# An antibody interface on the acyl carrier protein AcpP

This site on the putative acyl carrier protein AcpP from *Magnetospira* sp. poses a mixed chemical problem. Nonpolar helical side chains lie beside an acidic loop, so an antibody Fv must cover greasy surface while finding partners for carboxylates that would otherwise face water. All structures and binding effects here are computed, not measured, and may be mistaken.

Target: MSQETMETEVRHLLAAIIDTDAAALTPEAAINSFPGWDSFAHMNIMMMLNETFQVPIDETTIIRCTSLSGILEMLKT

Starting Fv: VH: EVQLVQSGAEVKKPGSSVKVSCKASGYTFTRGNIHWVRQAPGQGLEWIGYIVRRLGIAKYAQKFQGRVTLTSDKSTSTAYMELSSLRSEDTAVYYCARKDDDLSVLGVWGQGTTVTVSS VL: DIQMTQSPSSLSASVGDRVTITCRASEHVDDYLSWYQQKPGKVPKLLIYNADKLAEGVPSRFSGSGSGTDFTLTISSLQPEDVATYYCQHRESGIRTFGQGTRLEIK

Predicted starting complex, target first:
Amino acid sequence: MSQETMETEVRHLLAAIIDTDAAALTPEAAINSFPGWDSFAHMNIMMMLNETFQVPIDETTIIRCTSLSGILEMLKT
Amino acid sequence: EVQLVQSGAEVKKPGSSVKVSCKASGYTFTRGNIHWVRQAPGQGLEWIGYIVRRLGIAKYAQKFQGRVTLTSDKSTSTAYMELSSLRSEDTAVYYCARKDDDLSVLGVWGQGTTVTVSS
Amino acid sequence: DIQMTQSPSSLSASVGDRVTITCRASEHVDDYLSWYQQKPGKVPKLLIYNADKLAEGVPSRFSGSGSGTDFTLTISSLQPEDVATYYCQHRESGIRTFGQGTRLEIK
């Protein structure tokens, strides 16, 4: 999967979970600052990242994946 | 072109449950949350909740929390709404609608399912 | 909870009239506000999104404006086919709230 295709897929999955516009999710979009991205939504986001991209769910990943830019950096590796 | 086709009208007794289906037709249609909205006779539109079809994650209006369950079946492209402990006040037309991910609007609506609750 | 109150609840106007319908939020809201048209016996149809953006295929006589607490739907020249109930809808944090609706009739 190309980086551009992966970024598009991530943005659409986030938009679905939060129920927002995919285009509104800038790299700075983050937990507790982007409307609808609260702790409950964040746990759903982490479950999606685990199911779709095999990101482990632990204390480190939960903190690192708190913004769109953080999620995309995590997925590069 | 995407269309949403809902199950047929239901007549139910108070205290029972109803399960309404909403099937997406057309080509691939795995994106877009399905929202549920109802309209009692002579009344306005009332939002119930949405489901993220791919993930099975649902969110509910507070009024319906505990009585409504939204589910989906990815293999059949079908979303379901189940409303329990029915009362006469639940008599309404129930719509499903698809959220557009780019605009976050409810752009495609099902035809509606009439649910009548009477003793 | 944010409440959306529409005014008027009903109105009659003549073909060619300029019609204005308002939607007032109970507190300051962003511009994630949409307008829907529901003709008698039909399903709702999107007219306006993001307060002032016209949806595809919607006639240019429809327009939206406003921000904060006060939003307006305008029909610049009422047509017979515009007989409908109009709903505003606000979206915030995954929650959607409809106004109570405005019924528009032709005199």
């Amino acid at each position: 999967m190309s980086q551009e295709t992966m970024e598009t897929e991530v943005r659409h999955l986030l938009a679905a979970i939060i129920d927002t516009d995919a285009a509104a999710l800038t790299p700075e979009a983050a937990i507790n600052s982007f409307p609808g991205w609260d702790s409950f939504a964040h746990m759903n986001i982490m479950m999606m990242l685990n199911e779709t991209f095999q990101v482990p769910i632990d204390e480190t990943t939960i903190i690192r994946c708190t913004s769109l830019s953080g999620i995309l950096e995590m997925l590069k590796t | 072109e995407v269309q949403l086709v809902q199950s047929g009208a239901e007549v139910k007794k108070p205290g029972s449950s109803v399960k309404v289906s909403c099937k997406a037709s057309g080509y691939t249609f795995t994106r877009g949350n399905i929202h549920w909205v109802r309209q009692a006779p002579g009344q306005g539109l009332e939002w119930i909740g949405y489901i993220v079809r791919r993930l099975g994650i649902a969110k509910y209006a507070q009024k319906f929390q505990g009585r409504v369950t939204l589910t989906s079946d990815k293999s059949t492209s079908t979303a379901y709404m189940e409303l329990s402990s029915l009362r006469s006040e639940d008599t309404a037309v129930y719509y499903c609608a698809r959220k557009d991910d780019d605009l976050s609007v409810l752009g495609v609506w099902g035809q509606g399912t009439t649910v009548t609750v009477s003793s | 909870d944010i409440q959306m109150t529409q005014s008027p609840s009903s109105l009659s106007a003549s073909v060619g009239d300029r019609v204005t319908i308002t939607c007032r939020a109970s507190e300051h809201v962003d511009d994630y506000l949409s307008w829907y048209q529901q003709k008698p016996g039909k399903v709702p149809k999107l007219l306006i999104y993001n307060a002032d953006k016209l949806a595809e295929g919607v006639p240019s006589r429809f327009s939206g404006s406003g921000s904060g607490t006060d939003f307006t739907l305008t029909i610049s020249s009422l047509q017979p086919e515009d007989v409908a109930t109009y709903y505003c809808q606000h979206r915030e944090s995954g929650i959607r709230t409809f106004g109570q609706g405005t019924r528009l009739e032709i005199k």

Residues are numbered sequentially along each chain. Each variant is built on and compared with the reference, the best design so far.

## Contacts around the target's Ile17 and Asp19

In the heavy-chain Y50F variant, the interaction with the target is predicted to be preserved. This CDR-H2 swap removes a hydrogen bond to the target's Ile17 backbone, while the ring still rests against Asp19. The hydroxyl appears dispensable, but the reference is unchanged.

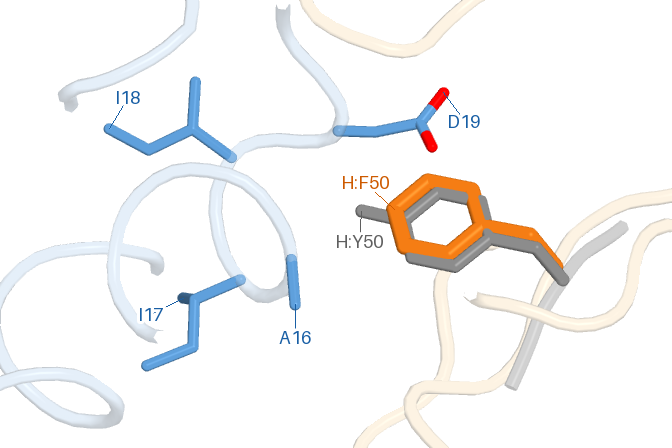
Heavy-chain Y50F near the target's Ile17 and Asp19, with the old side chain gray, the new one orange and target residues blue. These views use one predicted model apiece and draw its polar contacts as dashes; the description keeps to bonds found in a majority of the models.

As a result of light-chain R96M, predicted affinity falls. The CDR-L3 arginine forms a salt bridge with the target's Asp19, whereas neutral methionine finds no lasting contact. Heavy-chain Lys99 takes up a bridge to Asp19, apparently without making good the loss, and Arg96 stays.

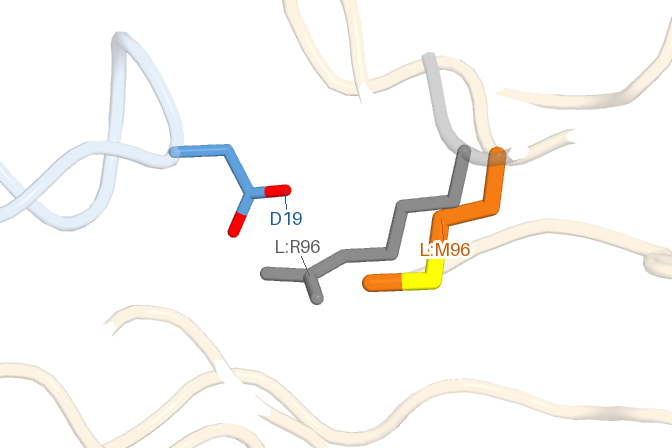
Light-chain R96M beside the target's Asp19.

Heavy-chain V52I + light-chain D30N makes predicted binding stronger. In CDR-H2, valine sits against the target's Ala16, while the longer isoleucine only grazes Ala16, Ile17 and Met48. Neither residue at the CDR-L1 position holds a contact.

Elsewhere, heavy-chain Leu55 gains the target's Asn44 and Met47, and heavy-chain framework Lys74 pairs with Glu51, although heavy-chain His35 and Tyr50 lose their contacts. A closer fit against the helices may explain the gain, but neither swap can be credited alone. This variant becomes the reference.

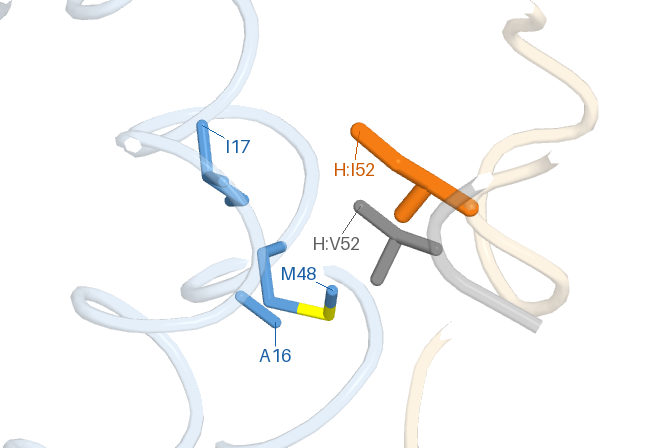
Heavy-chain V52I with the target's Ala16, Ile17 and Met48.

For binding to the target, heavy-chain F29Y + light-chain G94S + R96S is predicted to be severely detrimental. In the reference, CDR-H1 Phe29 brushes the target's Glu9, while CDR-L3 holds Asp19 through the Gly94 backbone and the Arg96 charge. The variant cannot be placed reliably and is set aside. Losing arginine plausibly contributes, as in R96M.

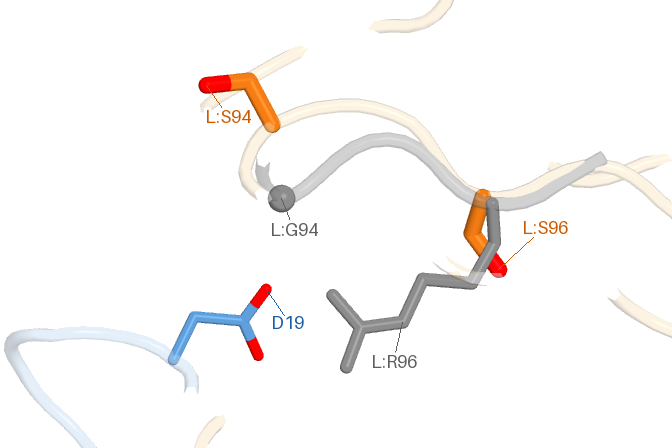
Light-chain G94S + R96S near the target's Asp19, with the variant laid onto the earlier design's pose.

## CDR-H2 and the helical face

With heavy-chain R54S, predicted binding holds steady. Arginine bridges to the target's Glu9 and Glu51, hydrogen-bonds to Thr52 and lies across Leu13 and Met48, whereas serine merely skims Glu51. The contacts do not explain this tolerance, though the cost of ordering and desolvating arginine may offset its interactions. The reference stands.

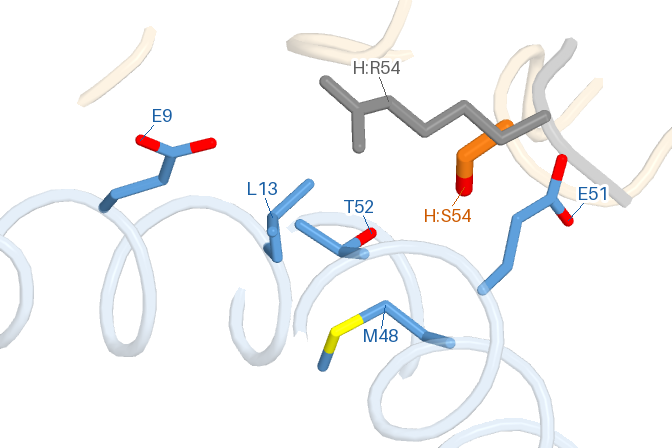
Heavy-chain R54S among the target's Glu9, Leu13, Met48, Glu51 and Thr52.

Heavy-chain I52V + I57L + light-chain N50E leaves the Fv a much weaker predicted binder. In CDR-H2, Val52 returns to the target's Ala16 and Leu57 firms up a marginal contact with Asn44, but Leu55 loses Asn44 and Met47. In CDR-L2, glutamate replaces a hydrogen bond to the target's Asp21 with a nearby like charge. Repulsion and poorer packing may both contribute, and none of the swaps is kept.

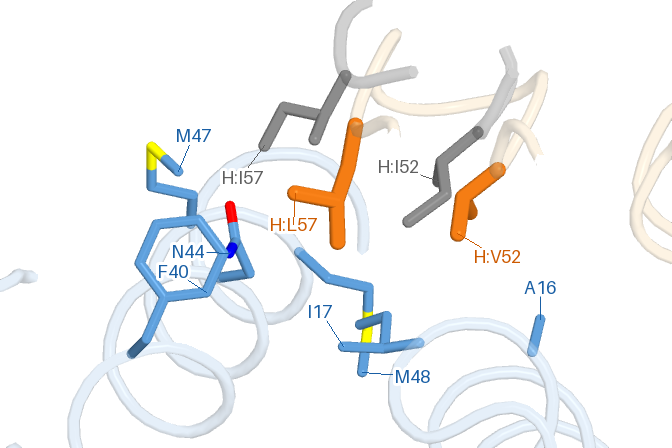
Heavy-chain I52V + I57L near the target's Ala16, Ile17, Asn44, Met47 and Met48.

## CDR-H3 beside the target's His12 and Ala22

In the heavy-chain D102Y variant, the modelled interaction is greatly weakened. Tyrosine retains the backbone hydrogen bond to the target's Ala22 and leans on Ala22 and Ala23, but gives up aspartate's hydrogen bond to His12. Two small alanines seem a poor exchange for that polar partner, and Asp102 stays.

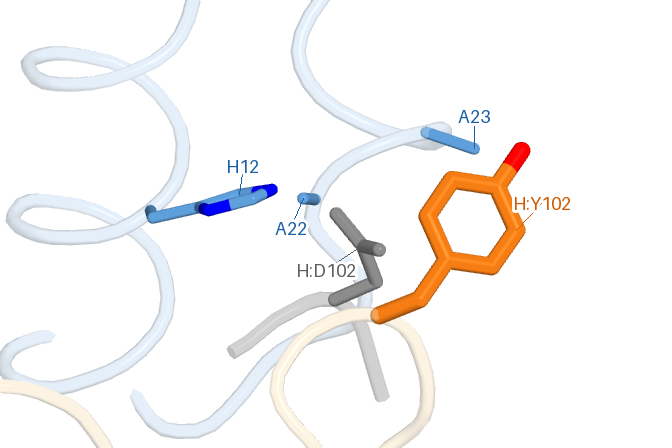
Heavy-chain D102Y with the target's His12, Ala22 and Ala23.

As a result of heavy-chain I52N + D101E + D102S, expected affinity drops sharply. The swaps put a polar amide beside the target's Ile17 and Met48 and alter both CDR-H3 aspartates that meet His12. No dependable pose emerges, so the cause cannot be assigned, and the variant is discarded.

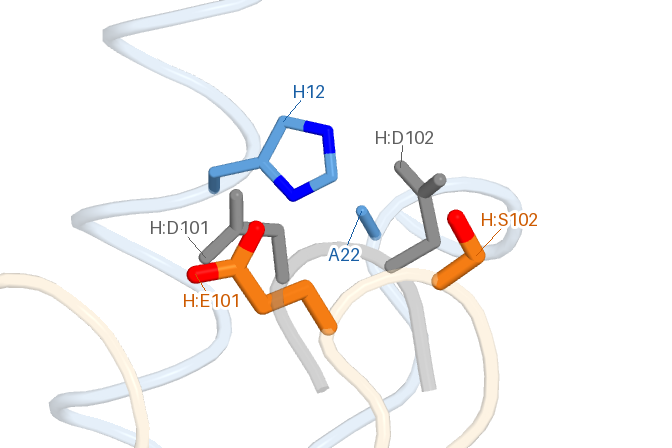
Heavy-chain D101E + D102S near the target's His12 and Ala22.

## The acidic loop and its flanks

Light-chain R91I makes predicted binding weaker. This CDR-L3 arginine donates a hydrogen bond to the target's Asp19 backbone and pairs with Asp21. Isoleucine can do neither and hardly reaches Asp19. New hydrogen bonds from heavy-chain Ser104 and light-chain Tyr32 apparently fail to compensate, so Arg91 is retained.

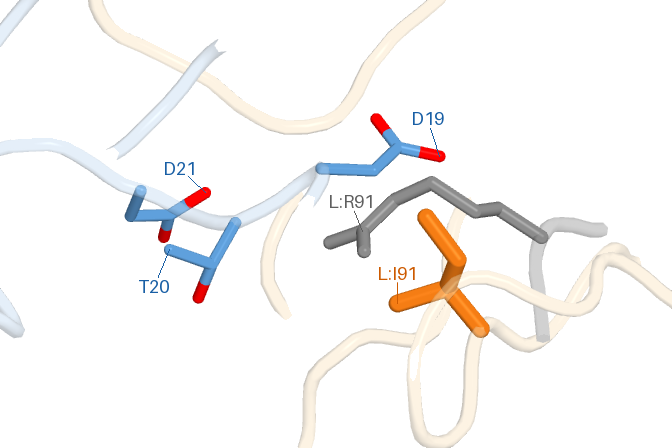
Light-chain R91I at the target's Asp19, Thr20 and Asp21.

For binding, heavy-chain R54Y + light-chain R91F is predicted to be strongly detrimental. Tyrosine keeps only the contact with the target's Met48, while phenylalanine lies on Thr20 and abandons the Asp21 salt bridge. The single swaps R54S and R91I make the light-chain arginine the likelier loss, though tyrosine's bulk may add to it. Neither swap is adopted.

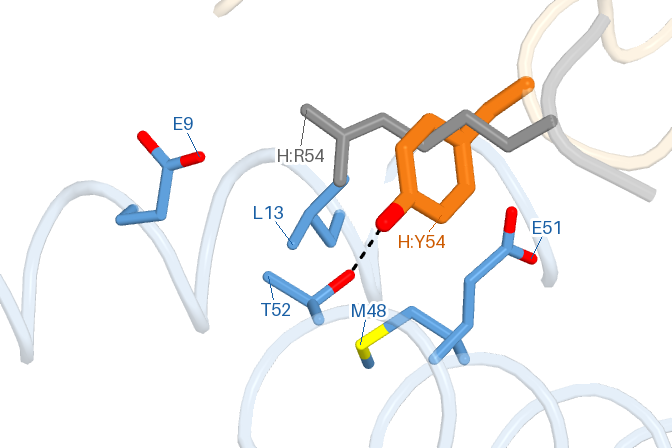
Heavy-chain R54Y among the target's Glu9, Leu13, Met48, Glu51 and Thr52.

With light-chain G94P, modelled binding weakens greatly. Glycine's backbone hydrogen-bonds to the target's Asp19, while proline, which lacks an amide hydrogen and restricts loop shape, makes only glancing contact. CDR-H3 contacts rearrange too. Both this and the earlier variant containing G94S suggest that the position needs glycine's backbone freedom, and Gly94 stays.

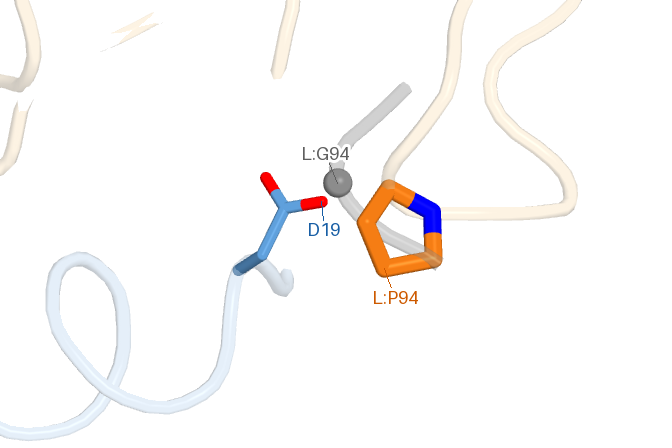
Light-chain G94P beside the target's Asp19.

Heavy-chain L103G + light-chain N50D leaves the Fv a weaker predicted binder. In CDR-H3, glycine trades leucine's packing against the target's Asp21 for a backbone hydrogen bond. In CDR-L2, aspartate sets a negative charge where asparagine bonded to that same carboxylate. This echoes N50E, although neither acidic swap is tested alone. The reference is unchanged.

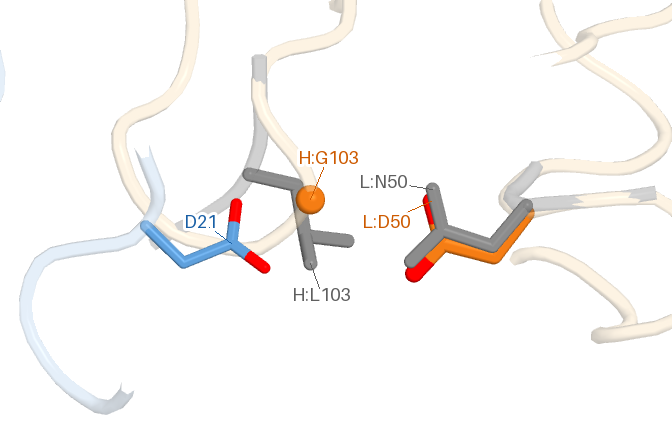
Heavy-chain L103G + light-chain N50D around the target's Asp21, with the old binder laid onto the new pose.

## The nonpolar patch and the interface rim

In the heavy-chain L55Y + light-chain N50L variant, the predicted interaction is severely weakened. Leu55 nestles among the target's Ile17, Asn44, Met47 and Met48, where tyrosine may be too large. Leucine in CDR-L2 cannot supply the Asp21 hydrogen bond, a loss shared by every replacement of Asn50. With no trustworthy pose, these remain conjectures, and both swaps are dropped.

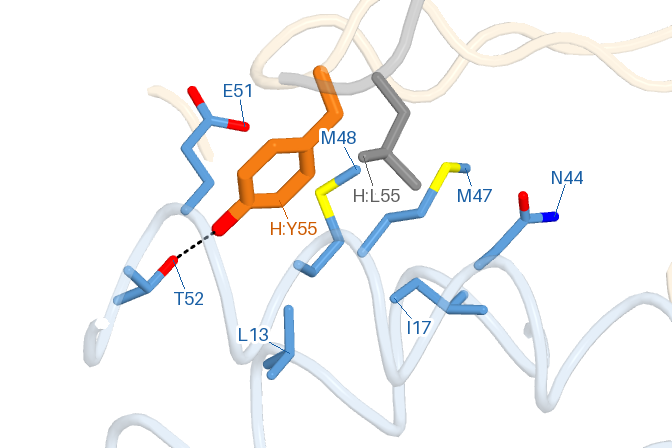
Heavy-chain L55Y near the target's Ile17, Asn44, Met47 and Met48.

As a result of light-chain S93V, predicted affinity rises. Serine in CDR-L3 scarcely meets the target's Asp19, whereas valine settles against Gly36 in a neighbouring loop. The branched side chain probably buries more surface while sparing the salt bridges. This variant becomes the reference.

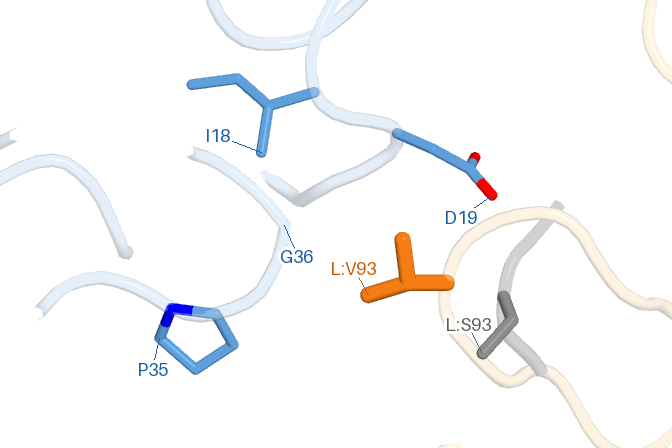
Light-chain S93V with the target's Ile18, Asp19, Pro35 and Gly36.

Heavy-chain R31Y + R54V + light-chain V93I makes predicted binding stronger. In CDR-H1, tyrosine gives up arginine's bonds to the target's Glu9 and His12 but covers His12 and Leu13. Val54 keeps the packing on Leu13 and Met48 without the hydrogen bond to Thr52, and Ile93 shifts the light-chain contact from Gly36 to Pro35. Nonpolar packing may be the common benefit, though no swap is isolated. All three are carried forward.

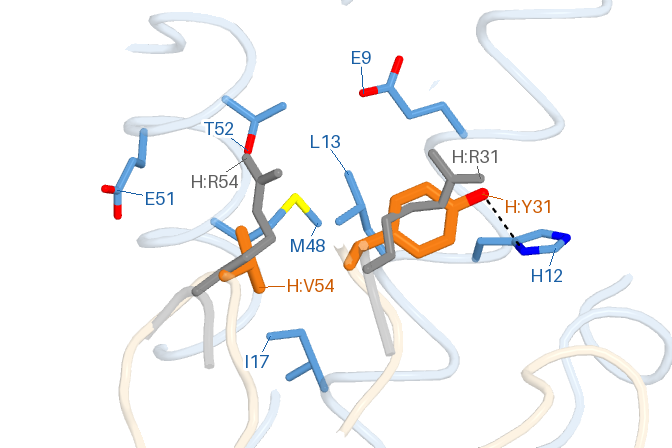
Heavy-chain R31Y + R54V near the target's Glu9, His12, Leu13, Met48 and Thr52.

## What the target asks of a binder

The best design carries heavy-chain R31Y + V52I + R54V and light-chain D30N + S93I. It has a confidently modelled interface and is predicted to bind far better than the starting Fv.

Final Fv: VH: EVQLVQSGAEVKKPGSSVKVSCKASGYTFTYGNIHWVRQAPGQGLEWIGYIIRVLGIAKYAQKFQGRVTLTSDKSTSTAYMELSSLRSEDTAVYYCARKDDDLSVLGVWGQGTTVTVSS VL: DIQMTQSPSSLSASVGDRVTITCRASEHVNDYLSWYQQKPGKVPKLLIYNADKLAEGVPSRFSGSGSGTDFTLTISSLQPEDVATYYCQHREIGIRTFGQGTRLEIK

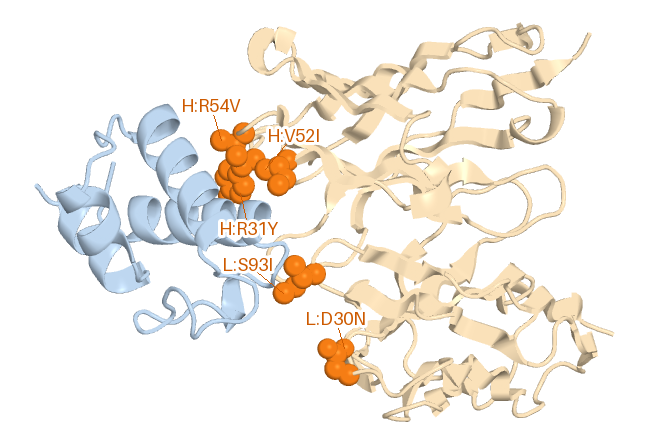
The final complex, with the target pale blue, the binder pale orange and side chains that differ from the start as orange spheres.

At the target's acidic loop, the predictions favor positive charge and hydrogen-bond donors: light-chain Arg96 and the Gly94 backbone for Asp19, and light-chain Arg91 for Asp21. They disfavor nonpolar replacements for those arginines, proline in place of Gly94 and tyrosine in place of heavy-chain Asp102. Evidence from combined swaps also argues for keeping light-chain Asn50 and avoiding acids there.

On the target's helices, the predictions lean toward aliphatic side chains at heavy-chain positions 52, 54 and 55, covering Leu13, Ile17, Met47 and Met48, with tyrosine at heavy-chain 31 over His12. Salt bridges to Glu9 appear dispensable, while large rings at heavy-chain 54 and 55 remain suspect. At the rim, they favor a branched nonpolar residue at light-chain 93, facing the target's Pro35 and Gly36.